Client: The target is glutathione peroxidase from Rhodobacterales: MTMVGRRAVLVSLVAMLAGPIWGAEDAEMDFTFNSIDGAEIRLSDFIGKPVLVVNTASLCGFTYQYEQLQALHEAYDGKAVVLAIPSEDFGGQEYASEAEVKEFCSVNFGLTLPMTEITRVLGTDRHPFYDWAATQGIEPRWNFHKILIGPDGEIVREFPTPVRPDSPEITEAIESLIAQGYPGPA

My starting minibinder is: ELEELVERARKADPKDRKGFGEAADEFLIQAFEIAKGLPPEEAKRFVDEAYEIAEQLSRDFQERRKQ

Predicted complex (target, then binder):
């Protein structure tokens, strides 16, 4: 039998391996949270926009930053995402239920930014998003730690608790990413 | 003052999460303010050490809550 038959089989196998299994860019940002309202928040829906991910807590001394996060949400509506992820992992400084968190944030700060359910951000049972960040040496160190994700879904920077959401350090980083745009996959 | 805040957090009643948080957060706030008066490399190290203390306080407190 000739080499032609073997060549055709090998070509078919190579073509299959090069196929559509790469439709998601390395499956990056393939993370899902439940929202505080019980809906679904898919981080892959945010591809094309910078995302400021902030782990929050309602019973701590840094809640003044909620107002600043809301201001960013309003200033960058449609151009960037501000995502709050409530957690009790730093000293248990969060309410026991999502209903209480939502009421506190709504009554005291009028928040309309997207917010997840109460989520683990430390330890072996932390949300997969935080496992992924940890593989890159990035872990929250306290309440109101910020992780800035570019429009391509890659972590660009992190900001520690004392860096205010409305500081030039954060706003200039977000605006730079917005200005760069996202041409999409080549 | 930092030592007093650390001791307050260390002694916080396991059922008093707000009291723990007030002490630990104020410790971090005071540490961050001190760091503003330091050269950049020393400020970074000082803040890192403050975080290490707060993280340990948080772990110890959360452990006491489970007992």
């Amino acid at each position: 039998m000739t080499m032609v038959g073997r060549r055709a089989v090998l070509v078919s196998l190579v073509a299959m391996l090069a196929g559509p299994i790469w439709g998601a860019e390395d499956a990056e940002m393939d993370f899902t949270f439940n929202s505080i309202d019980g809906a679904e928040i898919r981080l892959s829906d945010f591809i094309g926009k910078p995302v400021l991910v902030v782990n929050t807590a309602s019973l701590c001394g840094f809640t003044y930053q909620y107002e600043q996060l809301q201001a960013l949400h309003e200033a960058y509506d449609g151009k960037a995402v501000v995502l709050a992820i409530p957690s009790e992992d730093f000293g248990g400084q969060e309410y026991a239920s999502e209903a209480e968190v939502k009421e506190f944030c709504s009554v005291n700060f009028g928040l309309t930014l997207p917010m997840t359910e109460i989520t683990r951000v430390l330890g072996t049972d932390r949300h997969p998003f935080y496992d992924w960040a940890a593989t890159q040496g990035i872990e929250p160190r306290w309440n109101f730690h910020k992780i800035l994700i570019g429009p391509d879904g890659e972590i660009v920077r992190e900001f520690p608790t004392p860096v205010r959401p409305d500081s030039p350090e954060i706003t200039e980083a977000i605006e730079s990413l917005i200005a760069q745009g996202y041409p999409g996959p080549a | 003052e930092l030592e007093e805040l650390v001791e307050r957090a260390r002694k916080a009643d396991p059922k008093d999460r707000k009291g723990f948080g007030e002490a630990a957060d104020e410790f971090l706030i005071q540490a961050f303010e001190i760091a503003k008066g330091l050269p950049p490399e020393e400020a970074k190290r000082f803040v890192d050490e403050a975080y290490e203390i707060a993280e340990q306080l948080s772990r110890d407190f959360q452990e006491r809550r489970k007992q």

How does it sit?

Consultant: Its second and third helices lie against target loops. Binder Ala24, Leu28, Ala54 and Ser58 surround target Trp142. Binder Arg17, Asp25, Ser58 and Gln62 hydrogen-bond to the target's backbone, while Asp48 and Glu55 form salt bridges with target Arg141. All structures and effects on binding here are computed, not measured. Each mutant carries substitutions in the binder and is compared with the template, the best design so far.

Client: What does Asp25Glu + Tyr51Phe do?

Consultant: Predicted affinity falls. Glu25 keeps the hydrogen bonds to target Gly61 and Trp142, but its packing shifts from Gly61 to Trp142. Phe51 stays against target Arg141 and adds Pro160. These contacts don't readily explain the decline.

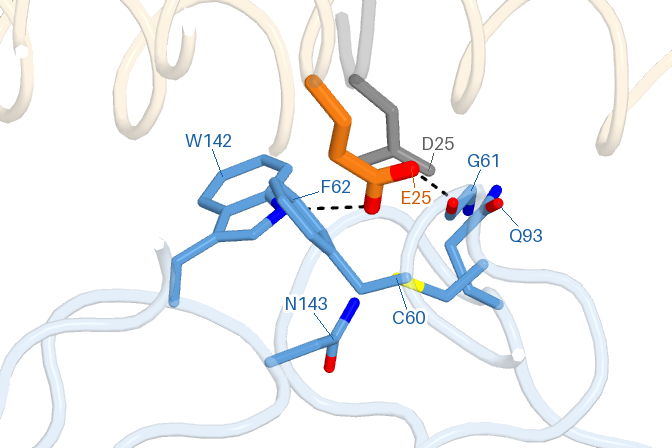
Asp25Glu, old side chain gray and new orange, with target residues including Gly61, Phe62 and Trp142 in blue. Each close-up shows one of several predicted models, with close polar atoms joined by dashes; the text counts only contacts that most of the models share.

Client: And Arg17Tyr + Phe32Met?

Consultant: This mutant is expected to be a much weaker binder. Tyr17 rests on target Leu59, giving up arginine's hydrogen bonds to the backbone of target Gly92 and Glu94. Met32 still meets target Pro162, though a flexible chain may cover proline less well than a flat ring.

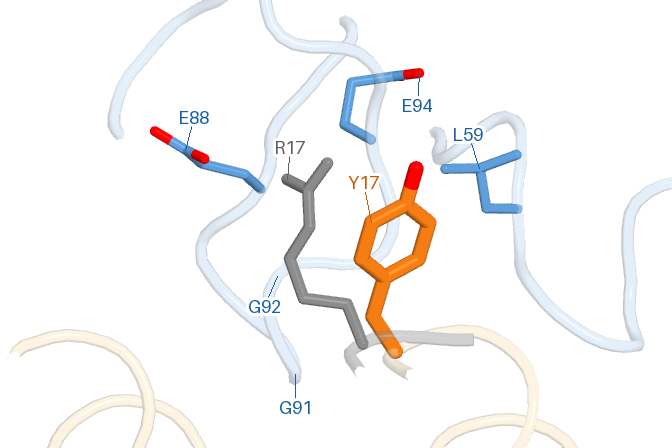
Arg17Tyr with target Leu59, Gly92 and Glu94.

Client: How about Phe32Ile + Ser58Val?

Consultant: It scores far below the template. Ile32 retains target Pro162, but Val58 has no hydroxyl to bond with the backbone of target Gly91. Nearby, binder Phe61 and Gln62 lose contacts with the same loop, suggesting that the branched valine fits awkwardly.

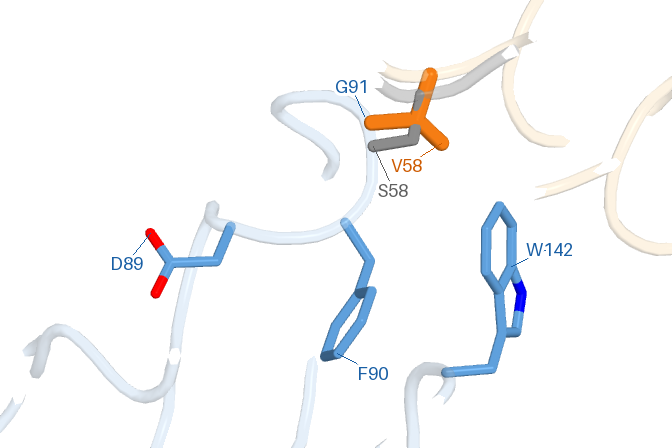
Ser58Val with target Phe90, Gly91 and Trp142.

Client: What happens with Arg17Tyr + Ser58Ala?

Consultant: The predicted effect is strongly negative. Tyr17 only grazes target Gly91 and Gly92. Ala58 keeps target Trp142 but loses Phe90 and the bond to Gly91. Both positions give up hydrogen bonds to the target's backbone, so either could be responsible.

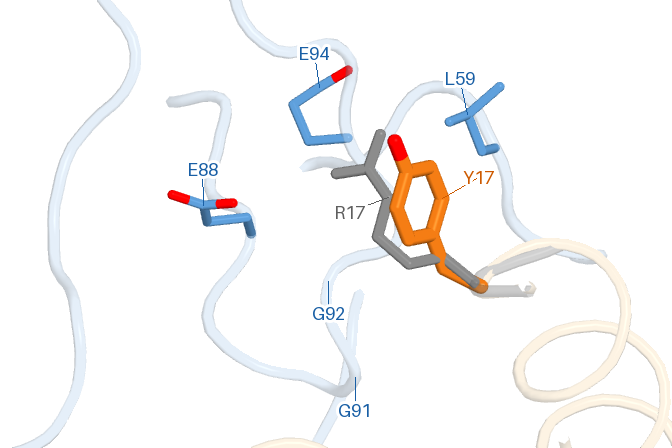
Arg17Tyr with target Gly91, Gly92 and Glu94.

Client: And Asp25Lys + Leu28Phe?

Consultant: A weaker binder is expected. Lys25 remains against target Gly61 and Phe62, but cannot accept hydrogen bonds as aspartate does, and those to Gly61 and Trp142 disappear. Phe28 reaches target Phe62 as well as Trp142, apparently without compensating.

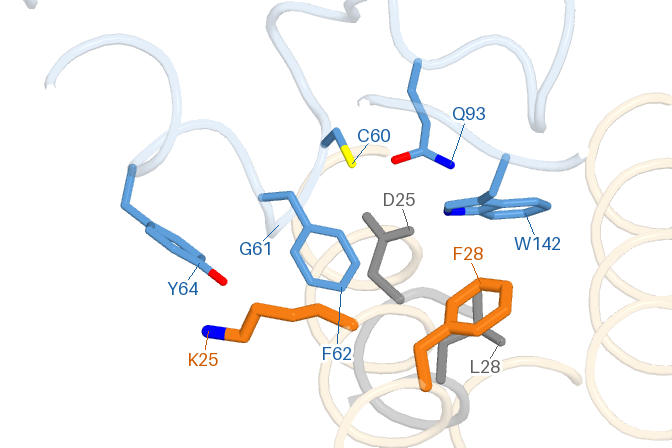
Asp25Lys + Leu28Phe with target Gly61, Phe62 and Trp142.

Client: What about Asp25Glu + Phe32Leu?

Consultant: Predicted affinity falls sharply. Glu25 holds the bond to target Gly61, but this time loses the one to Trp142. Leu32 still touches target Pro162. The longer acid, the missing aromatic ring or both may be at fault.

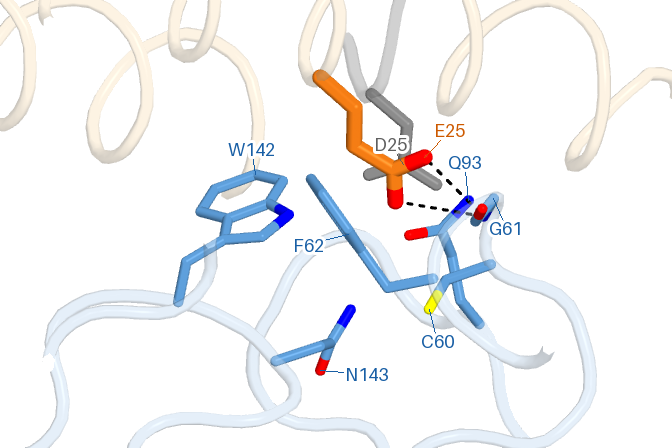
Asp25Glu with target Cys60, Gly61, Phe62 and Trp142.

Client: How does Tyr51Met + Glu55Trp fare?

Consultant: It scores below the template. Met51 lies against target Arg141 as tyrosine does. Trp55 gives up the salt bridge to that arginine and merely brushes target Phe90, Leu122 and Trp142, so its bulk seems to buy little.

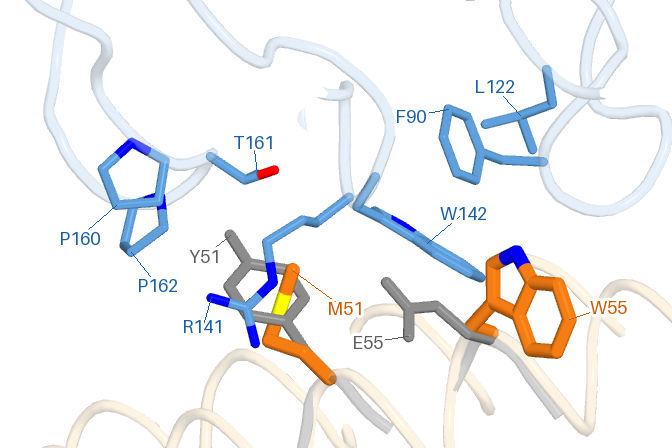
Tyr51Met + Glu55Trp with target Phe90, Leu122, Arg141 and Trp142.

Client: And Ile29Glu + Ala54Gln?

Consultant: The predicted effect is large and negative. Glu29 stays on target Phe62, adding a hydrogen bond to Tyr64 and a salt bridge with Arg164. Gln54 still meets target Trp142, but binder Ala24 loses that ring, and binder Phe20 and Phe61 leave target Gly91. Perhaps the larger residue at 54 displaces the helices, outweighing the new polar contacts.

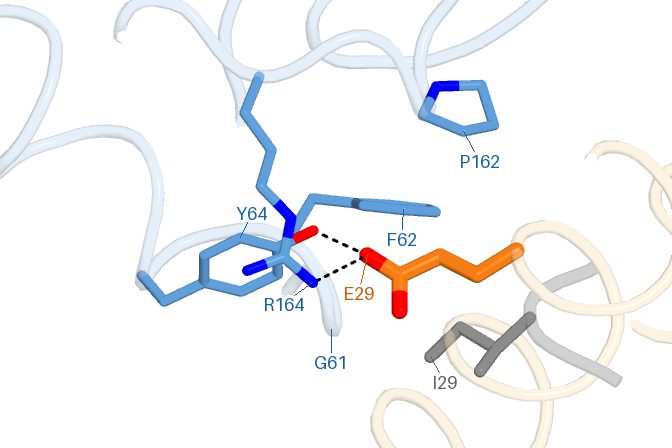
Ile29Glu with target Phe62, Tyr64 and Arg164.

Client: What about Tyr51Phe + Gln62Met?

Consultant: Predicted affinity rises, and this mutant becomes the template. Where tyrosine touches only target Arg141, Phe51 also reaches Trp142, Pro160 and Thr161. Met62 gives up a hydrogen bond to the backbone of target Glu88 and lies across Gly91 and Gly92. Broader nonpolar packing plausibly helps, though neither substitution can be credited alone.

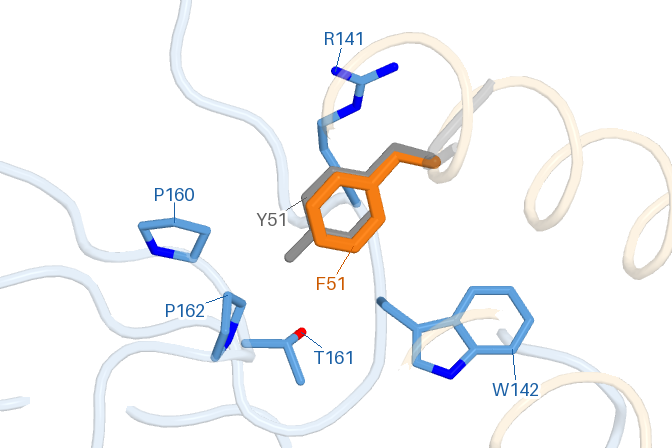
Tyr51Phe with target Arg141, Trp142, Pro160 and Thr161.

Client: What does Phe20Tyr + Ser58Leu do?

Consultant: It scores far below the new template. Tyr20 stays on target Gly91, but Leu58 loses serine's hydrogen bond and close packing, hardly engaging the loop. Binder Arg17 also loses its bond to target Glu94. Leucine may be too large for serine's niche.

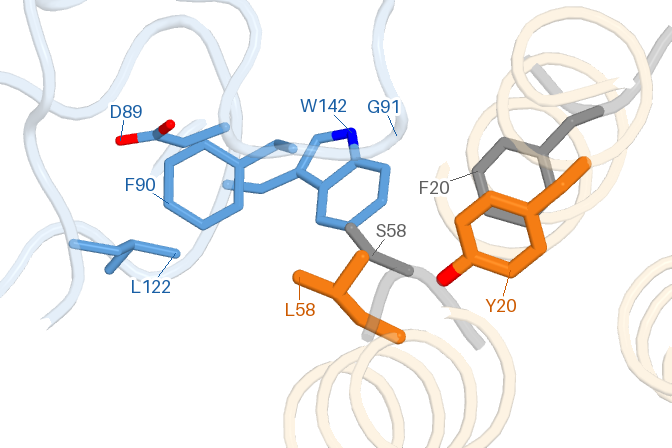
Phe20Tyr + Ser58Leu with target Asp89, Phe90, Gly91 and Trp142.

Client: And Leu28Phe + Ala54Glu?

Consultant: This is expected to be a far weaker binder. In the template, both positions press against target Trp142. The mutant cannot be placed reliably on the target, so crowding around that ring, or burial of a charge, is only a guess.

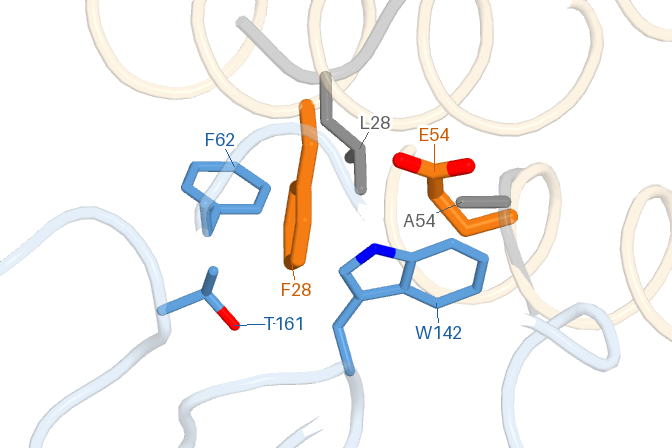
Leu28Phe + Ala54Glu with target Phe62, Trp142 and Thr161.

Client: How about Arg17Pro + Glu55Gln?

Consultant: The predicted effect is positive, and both substitutions join the template. Pro17 keeps touching target Gly92 without arginine's hydrogen bonds. Gln55 trades the salt bridge with target Arg141 for a hydrogen bond to its backbone. Proline might steady the start of the second helix, or the neutral amide might suit this loop better; their contributions aren't separated.

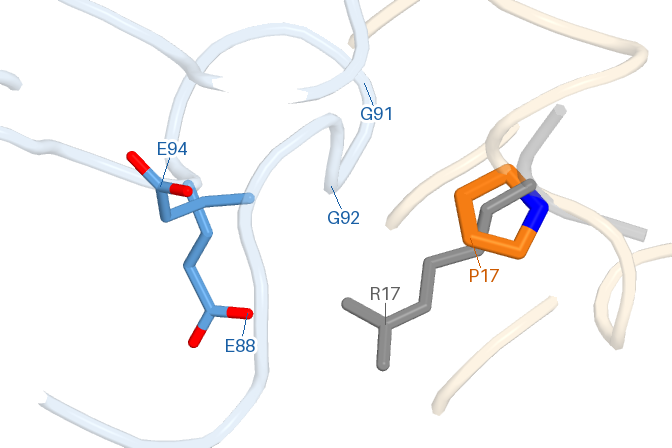
Arg17Pro with target Gly91, Gly92 and Glu94.

Client: What happens with Phe32Gln + Phe51Lys?

Consultant: Predicted affinity falls steeply. In the template, Phe32 covers target Phe62 and Pro162, while Phe51 sits among target Arg141, Trp142, Pro160 and Thr161. No trustworthy arrangement emerges for the mutant. Polar replacements probably forfeit that packing, and lysine may repel the arginine.

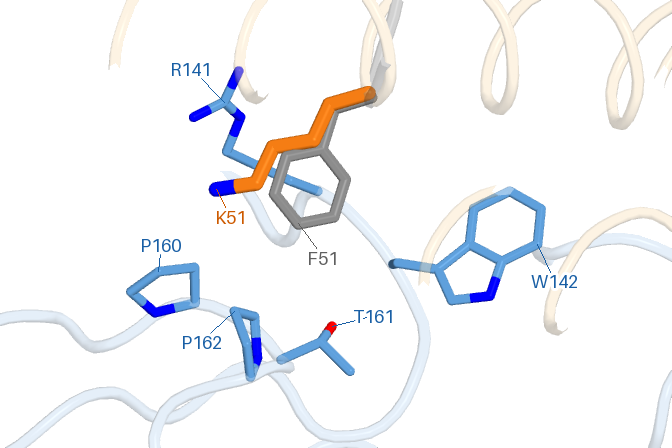
Phe51Lys laid onto the template's pose, with target Arg141, Trp142 and Pro160.

Client: And Arg10Lys + Glu63Ala?

Consultant: It scores about level with the template, which stays. Neither position has a lasting contact with the target, before or after. Binder Ser58 gains a hydrogen bond to the backbone of target Asp89, without evident benefit.

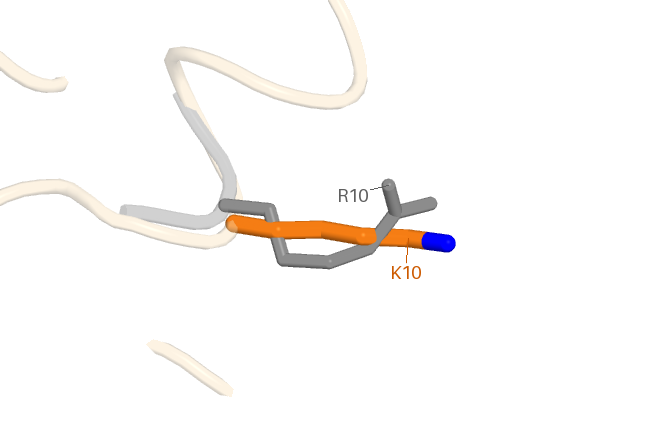
Arg10Lys, with no target residue near enough to draw.

Client: What about Phe46Leu + Glu49Arg?

Consultant: Predicted affinity is essentially unchanged, so the template is kept. Both positions are on the third helix, but neither old nor new side chains engage the target steadily, which may explain why even a charge reversal is tolerated.

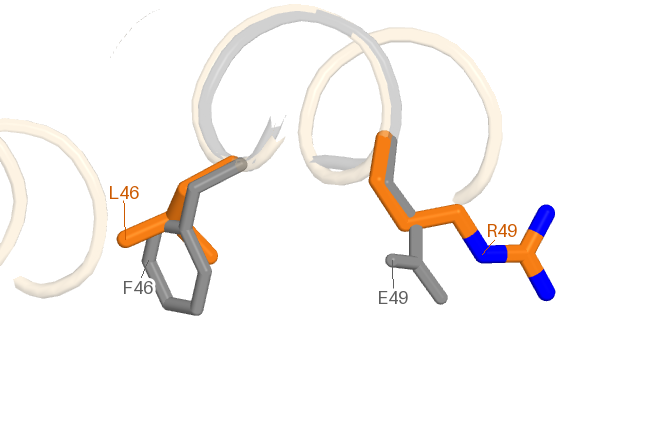
Phe46Leu + Glu49Arg, with no target residue close enough to show.

Client: Which design is best overall?

Consultant: The one carrying Arg17Pro + Tyr51Phe + Glu55Gln + Gln62Met, expected to be a much stronger binder than the start, with a confidently modelled interface: ELEELVERARKADPKDPKGFGEAADEFLIQAFEIAKGLPPEEAKRFVDEAFEIAQQLSRDFMERRKQ

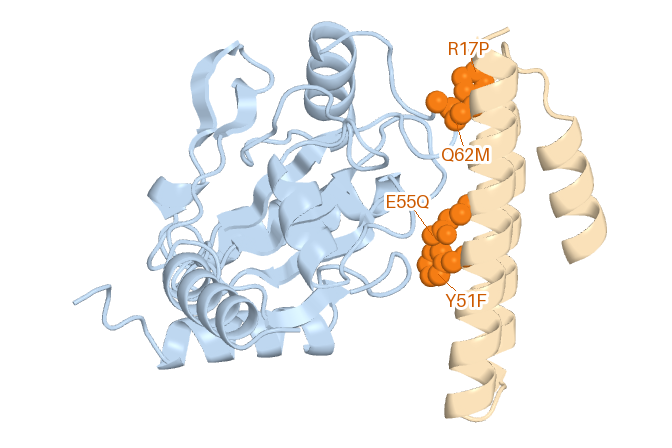
The final complex, target pale blue and binder pale orange, with side chains that differ from the start as orange spheres.

Client: So what does this target want from a binder?

Consultant: The predictions favor a close nonpolar fit around target Trp142, with alanines at binder positions 24 and 54 and leucine at 28. They favor phenylalanine at 51 beside target Arg141 and Pro160, and at 32 over target Phe62 and Pro162. Binder Ile29 also covers target Phe62, while Pro17, Phe20, Phe61 and Met62 lie over target Gly91 and Gly92, where the lack of side chains allows a close approach.

The favored polar contacts mostly address the target's backbone: binder Asp25 to target Gly61, Ser58 to target Gly91, and Gln55 to target Arg141. Binder Asp25 also bonds to target Trp142, and Asp48 pairs with the charge of target Arg141.

Avoid enlarging binder residues 28 and 54, replacing Asp25 or Ser58, or removing the rings at 32 and 51. Every mutant doing so scores below its template, although the substitutions come in pairs, so each individual preference remains an inference.